# A minibinder interface on a plant glutathione transferase

The surface covered on this flowering-plant glutathione transferase combined a hydrophobic helix, a more polar stretch bearing threonines and basic residues, and loops near both ends of the chain. Variants of a 64-residue helical minibinder were each compared with the reference, meaning the best design up to that point. All structures and binding outcomes were computational predictions, and none was measured.

Target sequence: MVLKVFGKAFSSCTASVLSCIEEIGLEYELLPVDLTTGEHKRPPHIHRNPFGQIPALQDGDLILFESRVINRYLVRKYGKGTDLLREESLVDSVAVDQWMEVESQHFNGPISTLVFQHLLLPVFFGGSTDEKVVAAEAEKLGKVLDVYEAKLSKTKFLAGDFYSLADLHHLSYGHYLITSTPHGSLFHFRPHVKAWWDVISSRPASKKVLAGLSLSS

Starting binder: GLEEFLRELKEHMRRAMMDDAPNPPTTDEPRAILKKYGQPESLVFIVEIIYSFPDSLVNSFINS

Folding the sequences together gives this model.
């Protein structure tokens, strides 16, 4: 076993890398980074990820950070049979790139804020900590999902009629939003988004990784 | 009670977020803070999950 993933199974970004690993069928070792002590912010981890975040990947002498870049690397080096980047077709690969960029630039911000806001509920007892932020970010996410709904009315997946990293990168935060916030209706009341989510989250690799992605112990 | 708990928890989180901290927190410290203020043990898991979010969100919590 050569691949080392430095992170935590409950981390959305770590789980994204694990999802890609499971889609390809790679052997790996998950090496925990203790976030409560700040291990992620100090040597040796700061030398693996200079922003002091998880995950990081080690493949022999190569150390990478940024989960989305890690996943591109894994598909390019190991993912011939899965074809999650569609690199033999310029048009398909550009569509994958485009919808990966949409995820990072438009989807991630609102959804991560919503999930974060609802993690604070147990600490404060009895409600969201900032109803104005929640309302604003839910509206932003809804508008993003309206764009997704229109696209998914035409194709089975975001980049086309094929599963790709563009879809996979939605798994972790989508799962947390649906299972751990009251905002699942943003997905469920958009029929093409719902159908898409049901398909991508039901893949064997997705089910295996999402089973470990929980806000309860 | 709650105000004092949150102040101490946020201070722990500040120390954990410092890359040059001379006395970094130990693995037992979040549990000790929760116990000291009568908070559920289950919150230790939520506290570690919070750290896994982008620093801008974590710092917004710490500084609120």
């Amino acid at each position: 076993m050569v691949l080392k993933v430095f992170g935590k199974a409950f981390s959305s970004c770590t789980a994204s890398v694990l999802s890609c690993i499971e889609e390809i069928g790679l052997e790996y070792e998950l090496l925990p980074v203790d976030l409560t002590t700040g291990e992620h912010k100090r040597p040796p981890h700061i030398h693996r990820n200079p922003f002091g975040q998880i995950p990081a990947l080690q493949d022999g002498d190569l150390i990478l950070f940024e989960s989305r870049v890690i996943n591109r690397y894994l598909v390019r080096k190991y993912g011939k049979g899965t074809d999650l980047l569609r690199e033999e077709s310029l048009v398909d690969s550009v569509a994958v790139d485009q919808w990966m960029e949409v995820e990072s630039q438009h989807f991630n911000g609102p959804i991560s804020t919503l999930v974060f806001q609802h993690l604070l509920l147990p600490v404060f007892f009895g409600g969201s900590t900032d109803e104005k932020v929640v309302a604003a970010e839910a509206e932003k996410l809804g508008k993003v999902l309206d764009v997704y709904e229109a696209k998914l009315s035409k194709t089975k997946f975001l980049a086309g009629d094929f599963y790709s990293l563009a879809d996979l990168h939605h798994l972790s935060y989508g799962h947390y939003l649906i299972t751990s916030t009251p905002h699942g209706s943003l997905f469920h009341f958009r029929p093409h988004v719902k159908a898409w989510w049901d398909v991508i989250s039901s893949r064997p690799a997705s089910k295996k990784v999402l089973a470990g992605l929980s806000l309860s112990s | 009670g709650l105000e004092e708990f949150l102040r101490e928890l946020k201070e722990h989180m500040r120390r954990a977020m410092m890359d040059d901290a001379p006395n970094p927190p130990t693995t037992d410290e979040p549990r000790a803070i929760l116990k000291k203020y009568g908070q559920p043990e289950s919150l230790v898991f939520i506290v570690e999950i919070i750290y896994s979010f982008p620093d801008s969100l974590v710092n917004s919590f710490i500084n609120s």

## Around the target's threonine pair

Mutating binder Tyr51 to Ile was predicted to be highly advantageous, and this variant became the reference. In helix 3, the tyrosine had rested against target Leu35 and Thr36, whereas isoleucine kept only Leu35. Binder His12 now reached Thr36, and binder Asp20 formed a backbone hydrogen bond with target Lys41. A smaller aliphatic side chain may have let the surrounding regions settle more comfortably.

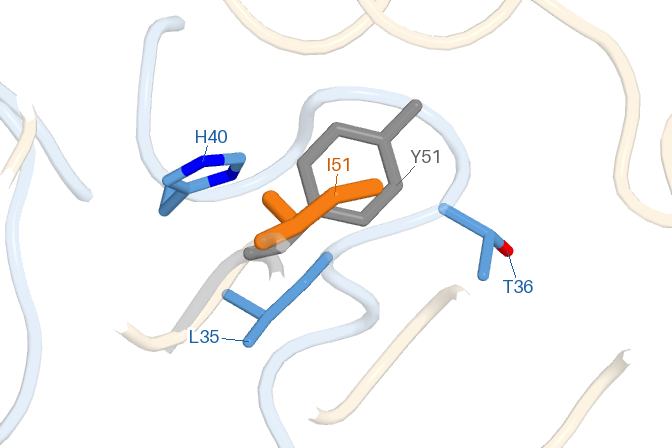
Tyr51 to Ile, with the old side chain gray, the new one orange, and target Leu35, Thr36 and His40 blue. Throughout, dashed lines are the polar contacts of just the one model drawn; only those that persist from model to model count as bonds in the text.

Binder Pro30 to Leu came out far behind in the prediction and was dropped. The proline, in helix 2, had touched target Thr36. The variant could not be placed reliably on the target, so contacts offered no explanation.

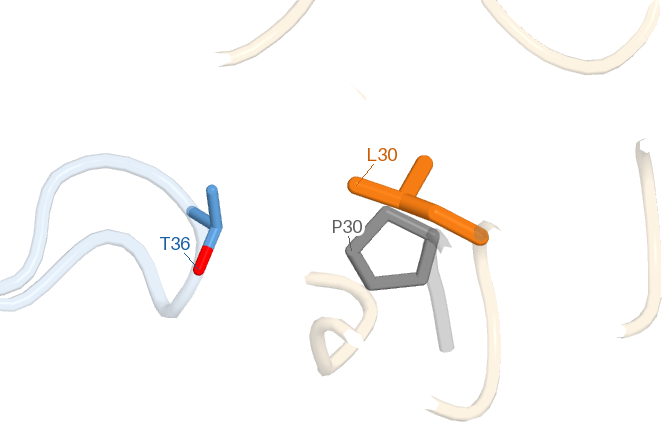
Pro30 to Leu beside target Thr36.

A variant combining Met17 to Leu, Thr27 to Leu, Asp55 to Trp and Leu57 to Tyr was expected to be a much weaker binder and was discarded. Its binding geometry was uncertain. In the reference, binder Met17 touched target Lys41, binder Asp55 formed a salt bridge with that lysine, and binder Leu57 lay against target Ser112, Thr113 and Phe116. Losing the charge pair or adding bulky rings could have been responsible, but no mutation was isolated.

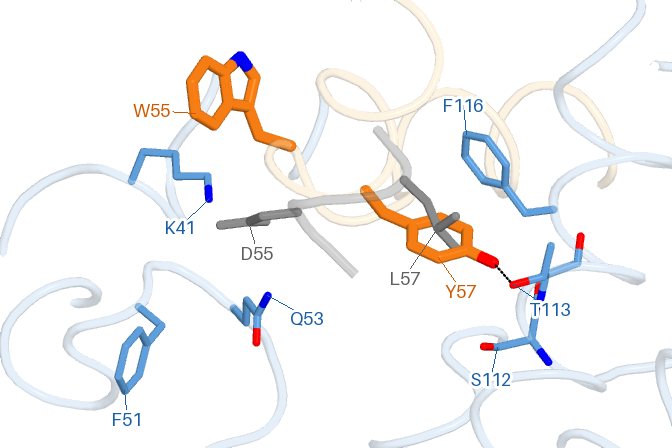
Leu57 to Tyr and Asp55 to Trp near target Lys41, Ser112, Thr113 and Phe116.

## Helix 3 and the target's C-terminal tail

Binder Ile49 to Leu was predicted to be tolerated, with no gain to carry forward. Leucine preserved the contacts with target Phe10 and Leu119 but lost the one with Leu215. The two isomers apparently filled this hydrophobic site about equally well.

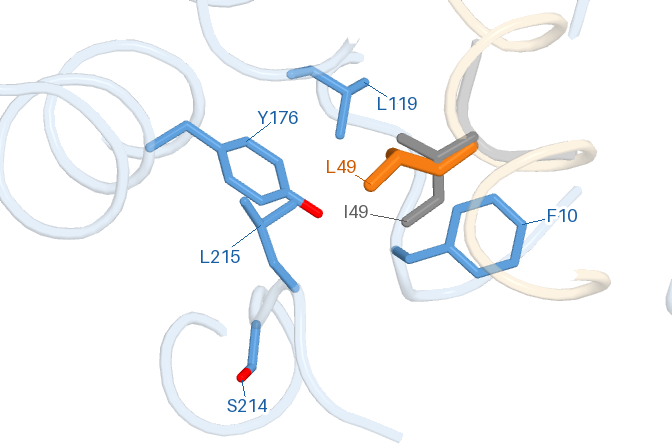
Ile49 to Leu among target Phe10, Leu119, Tyr176 and Leu215.

With Met18 to Asp, Asp19 to Pro, Phe45 to His and Ile51 to Leu together, the binder was predicted to bind better, and all four entered the reference. His45 retained the phenylalanine's contacts with target Phe10, Leu215, Ser216 and Ser217, and added a hydrogen bond to the backbone of Ser214. In the binder's loop, Asp18 made a backbone hydrogen bond to target Arg42 and Pro19 leaned on target Lys41, which the old residues had only grazed. Binder Leu51 reached target Thr36 as well as Leu35. A polar ring plausibly suited the serine-rich tail, although the credit belonged to the set.

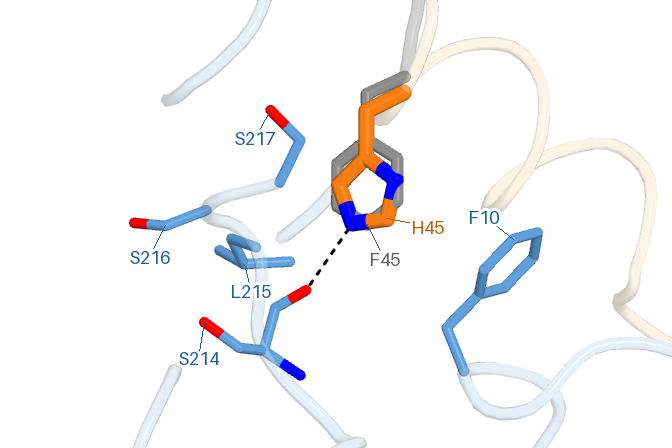
Phe45 to His with target Phe10 and Ser214 through Ser217.

## The target's hydrophobic helix

Binder Val47 to Met came out level in the prediction and was not kept. This helix 3 position exchanged a contact with target Phe124 for one with Thr36, perhaps a trade of similar value.

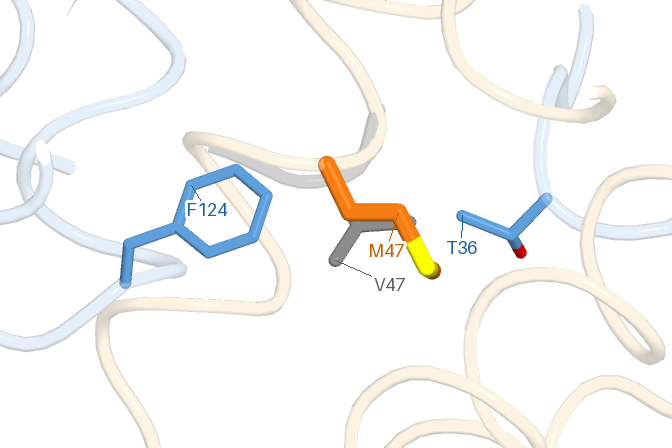
Val47 to Met with target Thr36 and Phe124.

In binder helix 1, Leu6 to Phe was computed to be neutral, leaving the reference unchanged. Leucine had met target Phe125, while the new ring met neighboring Phe124. Either hydrophobic side chain seemed adequate for this aromatic patch.

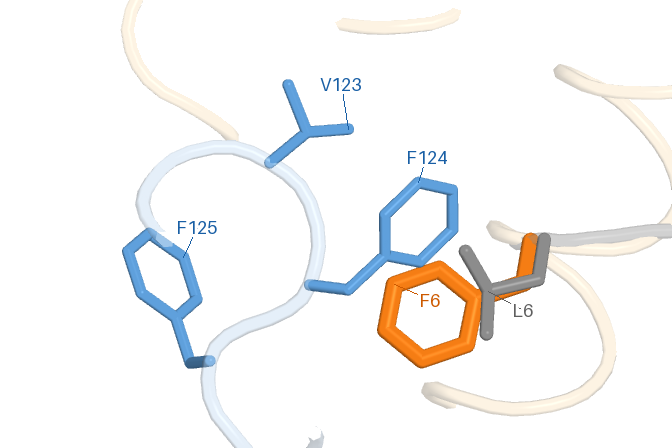
Leu6 to Phe near target Val123, Phe124 and Phe125.

The combination of Leu2 to Trp, Pro25 to Thr, Leu51 to Trp and Phe61 to Met was predicted to be severely damaging and was rejected. Binder Trp2 reached target Val123, and binder Met61 still covered target Phe116 and Leu120. On the polar side, however, binder positions 25 and 51 lost target Thr37 and Thr36 respectively, while binder Pro19 and Pro24 parted from target Lys41 and Arg42. A penalty for a large ring at position 51 would agree with the tyrosine result, but the other mutations could also have contributed.

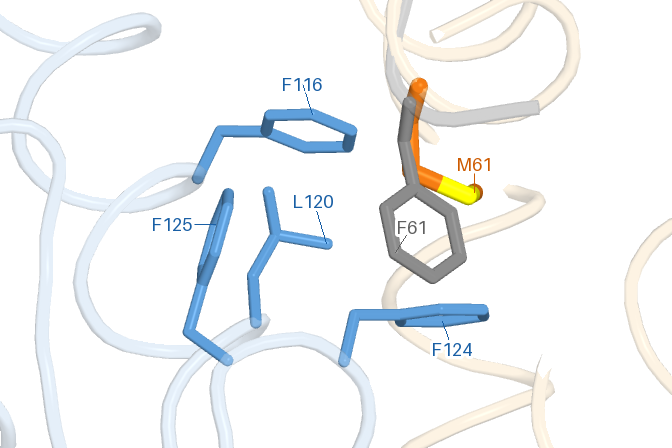
Phe61 to Met with target Phe116, Leu120, Phe124 and Phe125.

A variant carrying Pro25 to Ser, His45 to Leu, Ile46 to Val and Phe53 to Leu was predicted to bind far worse, so the reference stood. Binder Leu45 lacked the hydrogen bond to target Ser214 and the contacts with Ser216 and Ser217. Binder Leu53 kept target Phe116 and Tyr173 but gave up Val115 and Leu119, while binder Ser25 and Val46 only skimmed the surface. Thinner packing at several sites probably added up.

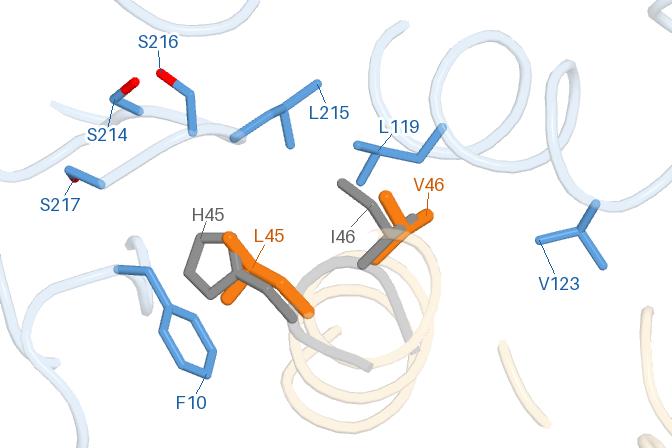
His45 to Leu and Ile46 to Val with target Phe10, Leu119, Val123 and Ser214 through Ser217.

## Helix 3 beside target Phe10

Binder Glu48 to Ser was predicted to be tolerated but was not adopted. Glutamate had formed a salt bridge with target Lys8, hydrogen bonded to the Leu35 backbone and touched Phe10, Leu35 and Thr36. Serine retained only Phe10. The glutamate's interactions may have been offset by repulsion from nearby target Asp34 and the cost of removing water from a charge.

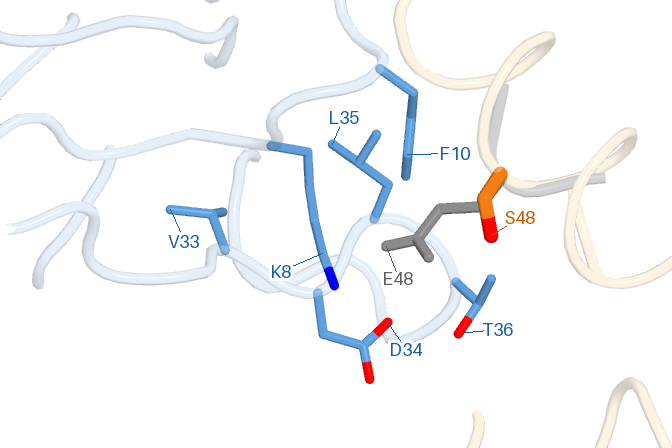
Glu48 to Ser with target Lys8, Phe10, Asp34, Leu35 and Thr36.

Binder Ile49 to Leu, repeated on the current reference, again came out even in the prediction and was left aside. Leucine kept target Phe10 and exchanged Leu215 for Leu119 and Tyr176, suggesting that hydrophobic character mattered more here than branching.

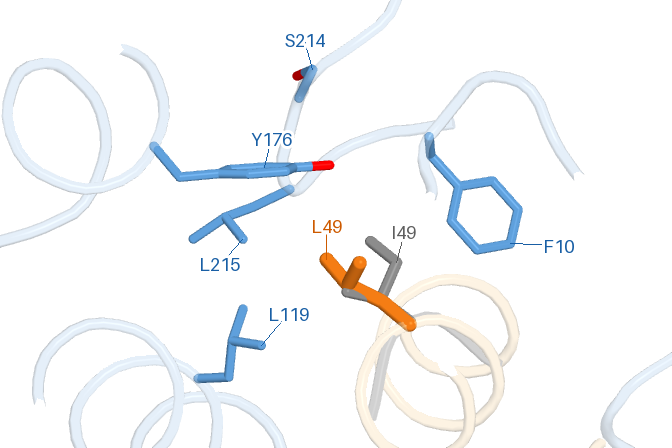
Ile49 to Leu with target Phe10, Leu119, Tyr176 and Leu215.

## Helix 2 and the binder's loops

Binder Thr27 to Val made no appreciable difference to predicted binding and was not retained. Threonine had only brushed target Asp34 and Thr37. The similarly sized valine sat more closely against Thr37, apparently too small a change to matter.

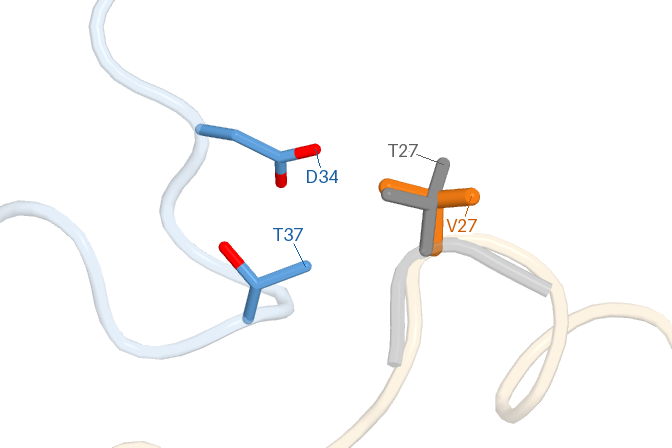
Thr27 to Val beside target Asp34 and Thr37.

Binder Pro30 to Leu, repeated on the current reference, was computed to be favorable and was carried forward. Like proline, leucine touched target Thr36. Binder Thr27 gained hydrogen bonds to target Asp34 and Thr36, and binder Gln39 reached target Phe125, although binder Leu51 lost Thr36. Replacing a rigid proline may have let helix 2 adjust. The same mutation had fallen far behind before positions 18, 19, 45 and 51 changed together, so any such benefit depended on the surrounding sequence.

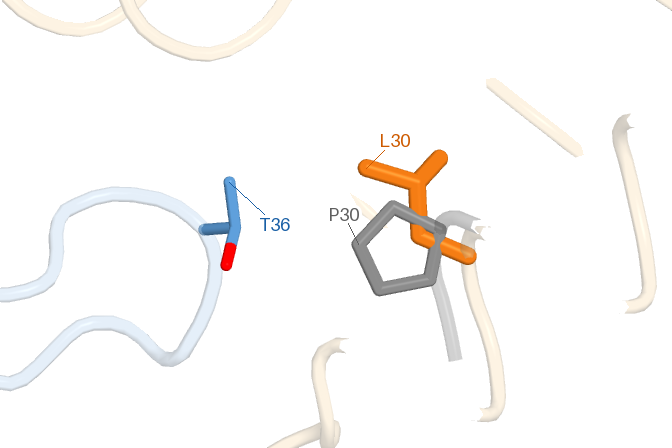
Pro30 to Leu next to target Thr36.

Together, Pro25 to Ser, Gln39 to Tyr, His45 to Tyr and Phe53 to Val were computed to be unfavorable and were not kept. Binder Tyr45 reproduced the histidine's contacts, including its hydrogen bond. Binder Val53, however, held only target Phe116, losing Ser112, Val115, Leu119 and Tyr173. Binder Ser25 and Tyr39 made only glancing contacts, and backbone hydrogen bonds to target Arg42 disappeared. Losing the ring at position 53 was a plausible cause, though it was not tested alone.

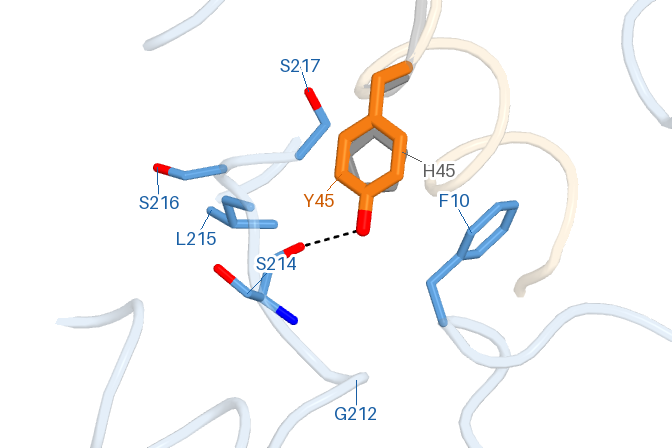
His45 to Tyr with target Phe10 and Ser214 through Ser217.

Binder Asp18 to Ala was predicted to bind about as well as the reference, which stayed in place. Alanine made no persistent target contact, so the aspartate's backbone hydrogen bond to target Arg42 appeared dispensable.

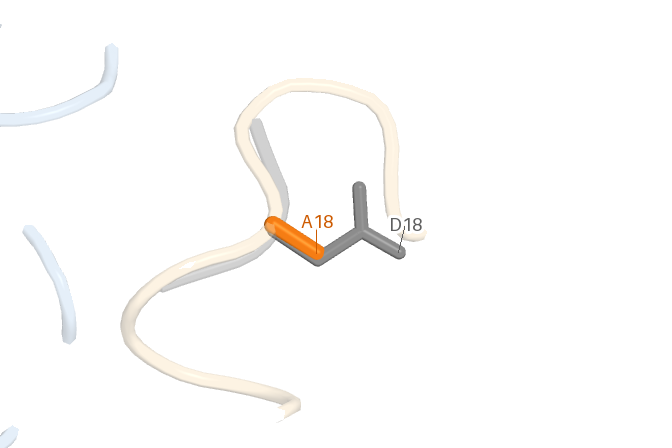
Close-up of binder Asp18 to Ala.

## The whole interface

The best design overall carried Met18 to Asp, Asp19 to Pro, Pro30 to Leu, Phe45 to His and Tyr51 to Leu. It had a confidently modelled interface and was expected to be a much stronger binder than the starting design.

Final binder: GLEEFLRELKEHMRRAMDPDAPNPPTTDELRAILKKYGQPESLVHIVEIILSFPDSLVNSFINS

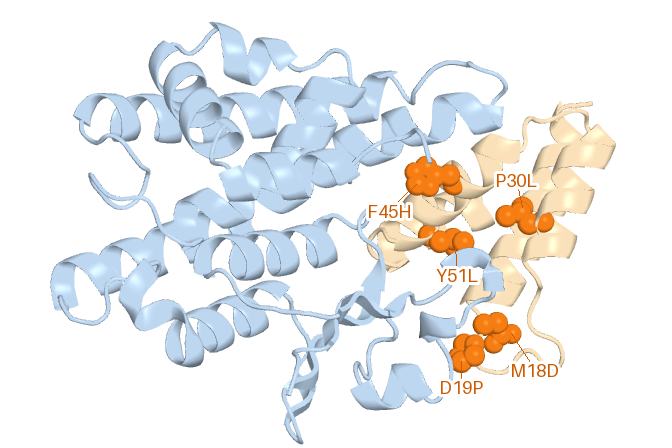
The final complex, with the target pale blue, the binder pale orange and side chains that differ from the start as orange spheres.

The predictions favored a hydrophobic binder face, with Ile49, Ile50, Phe53, Leu57 and Phe61 covering the region of target Phe10, Phe116, Leu119 and Leu120, and helix 1 meeting target Val123 through Phe125. Around it, they favored an aliphatic residue at binder position 51 against target Leu35 and, on evidence from combined mutations only, a hydrogen-bonding ring at position 45 against the target's tail. Leucine at binder position 30 helped only in the later sequence background. Binder positions 6, 18, 27, 47, 48 and 49 accepted the single substitutions tried.

The predictions argued against large aromatics at binder position 51. They also disfavored combinations that shrank binder Phe53, replaced Pro25, or put bulky rings in place of Leu57 and the Asp55 that paired with target Lys41, although the individual costs remained unresolved.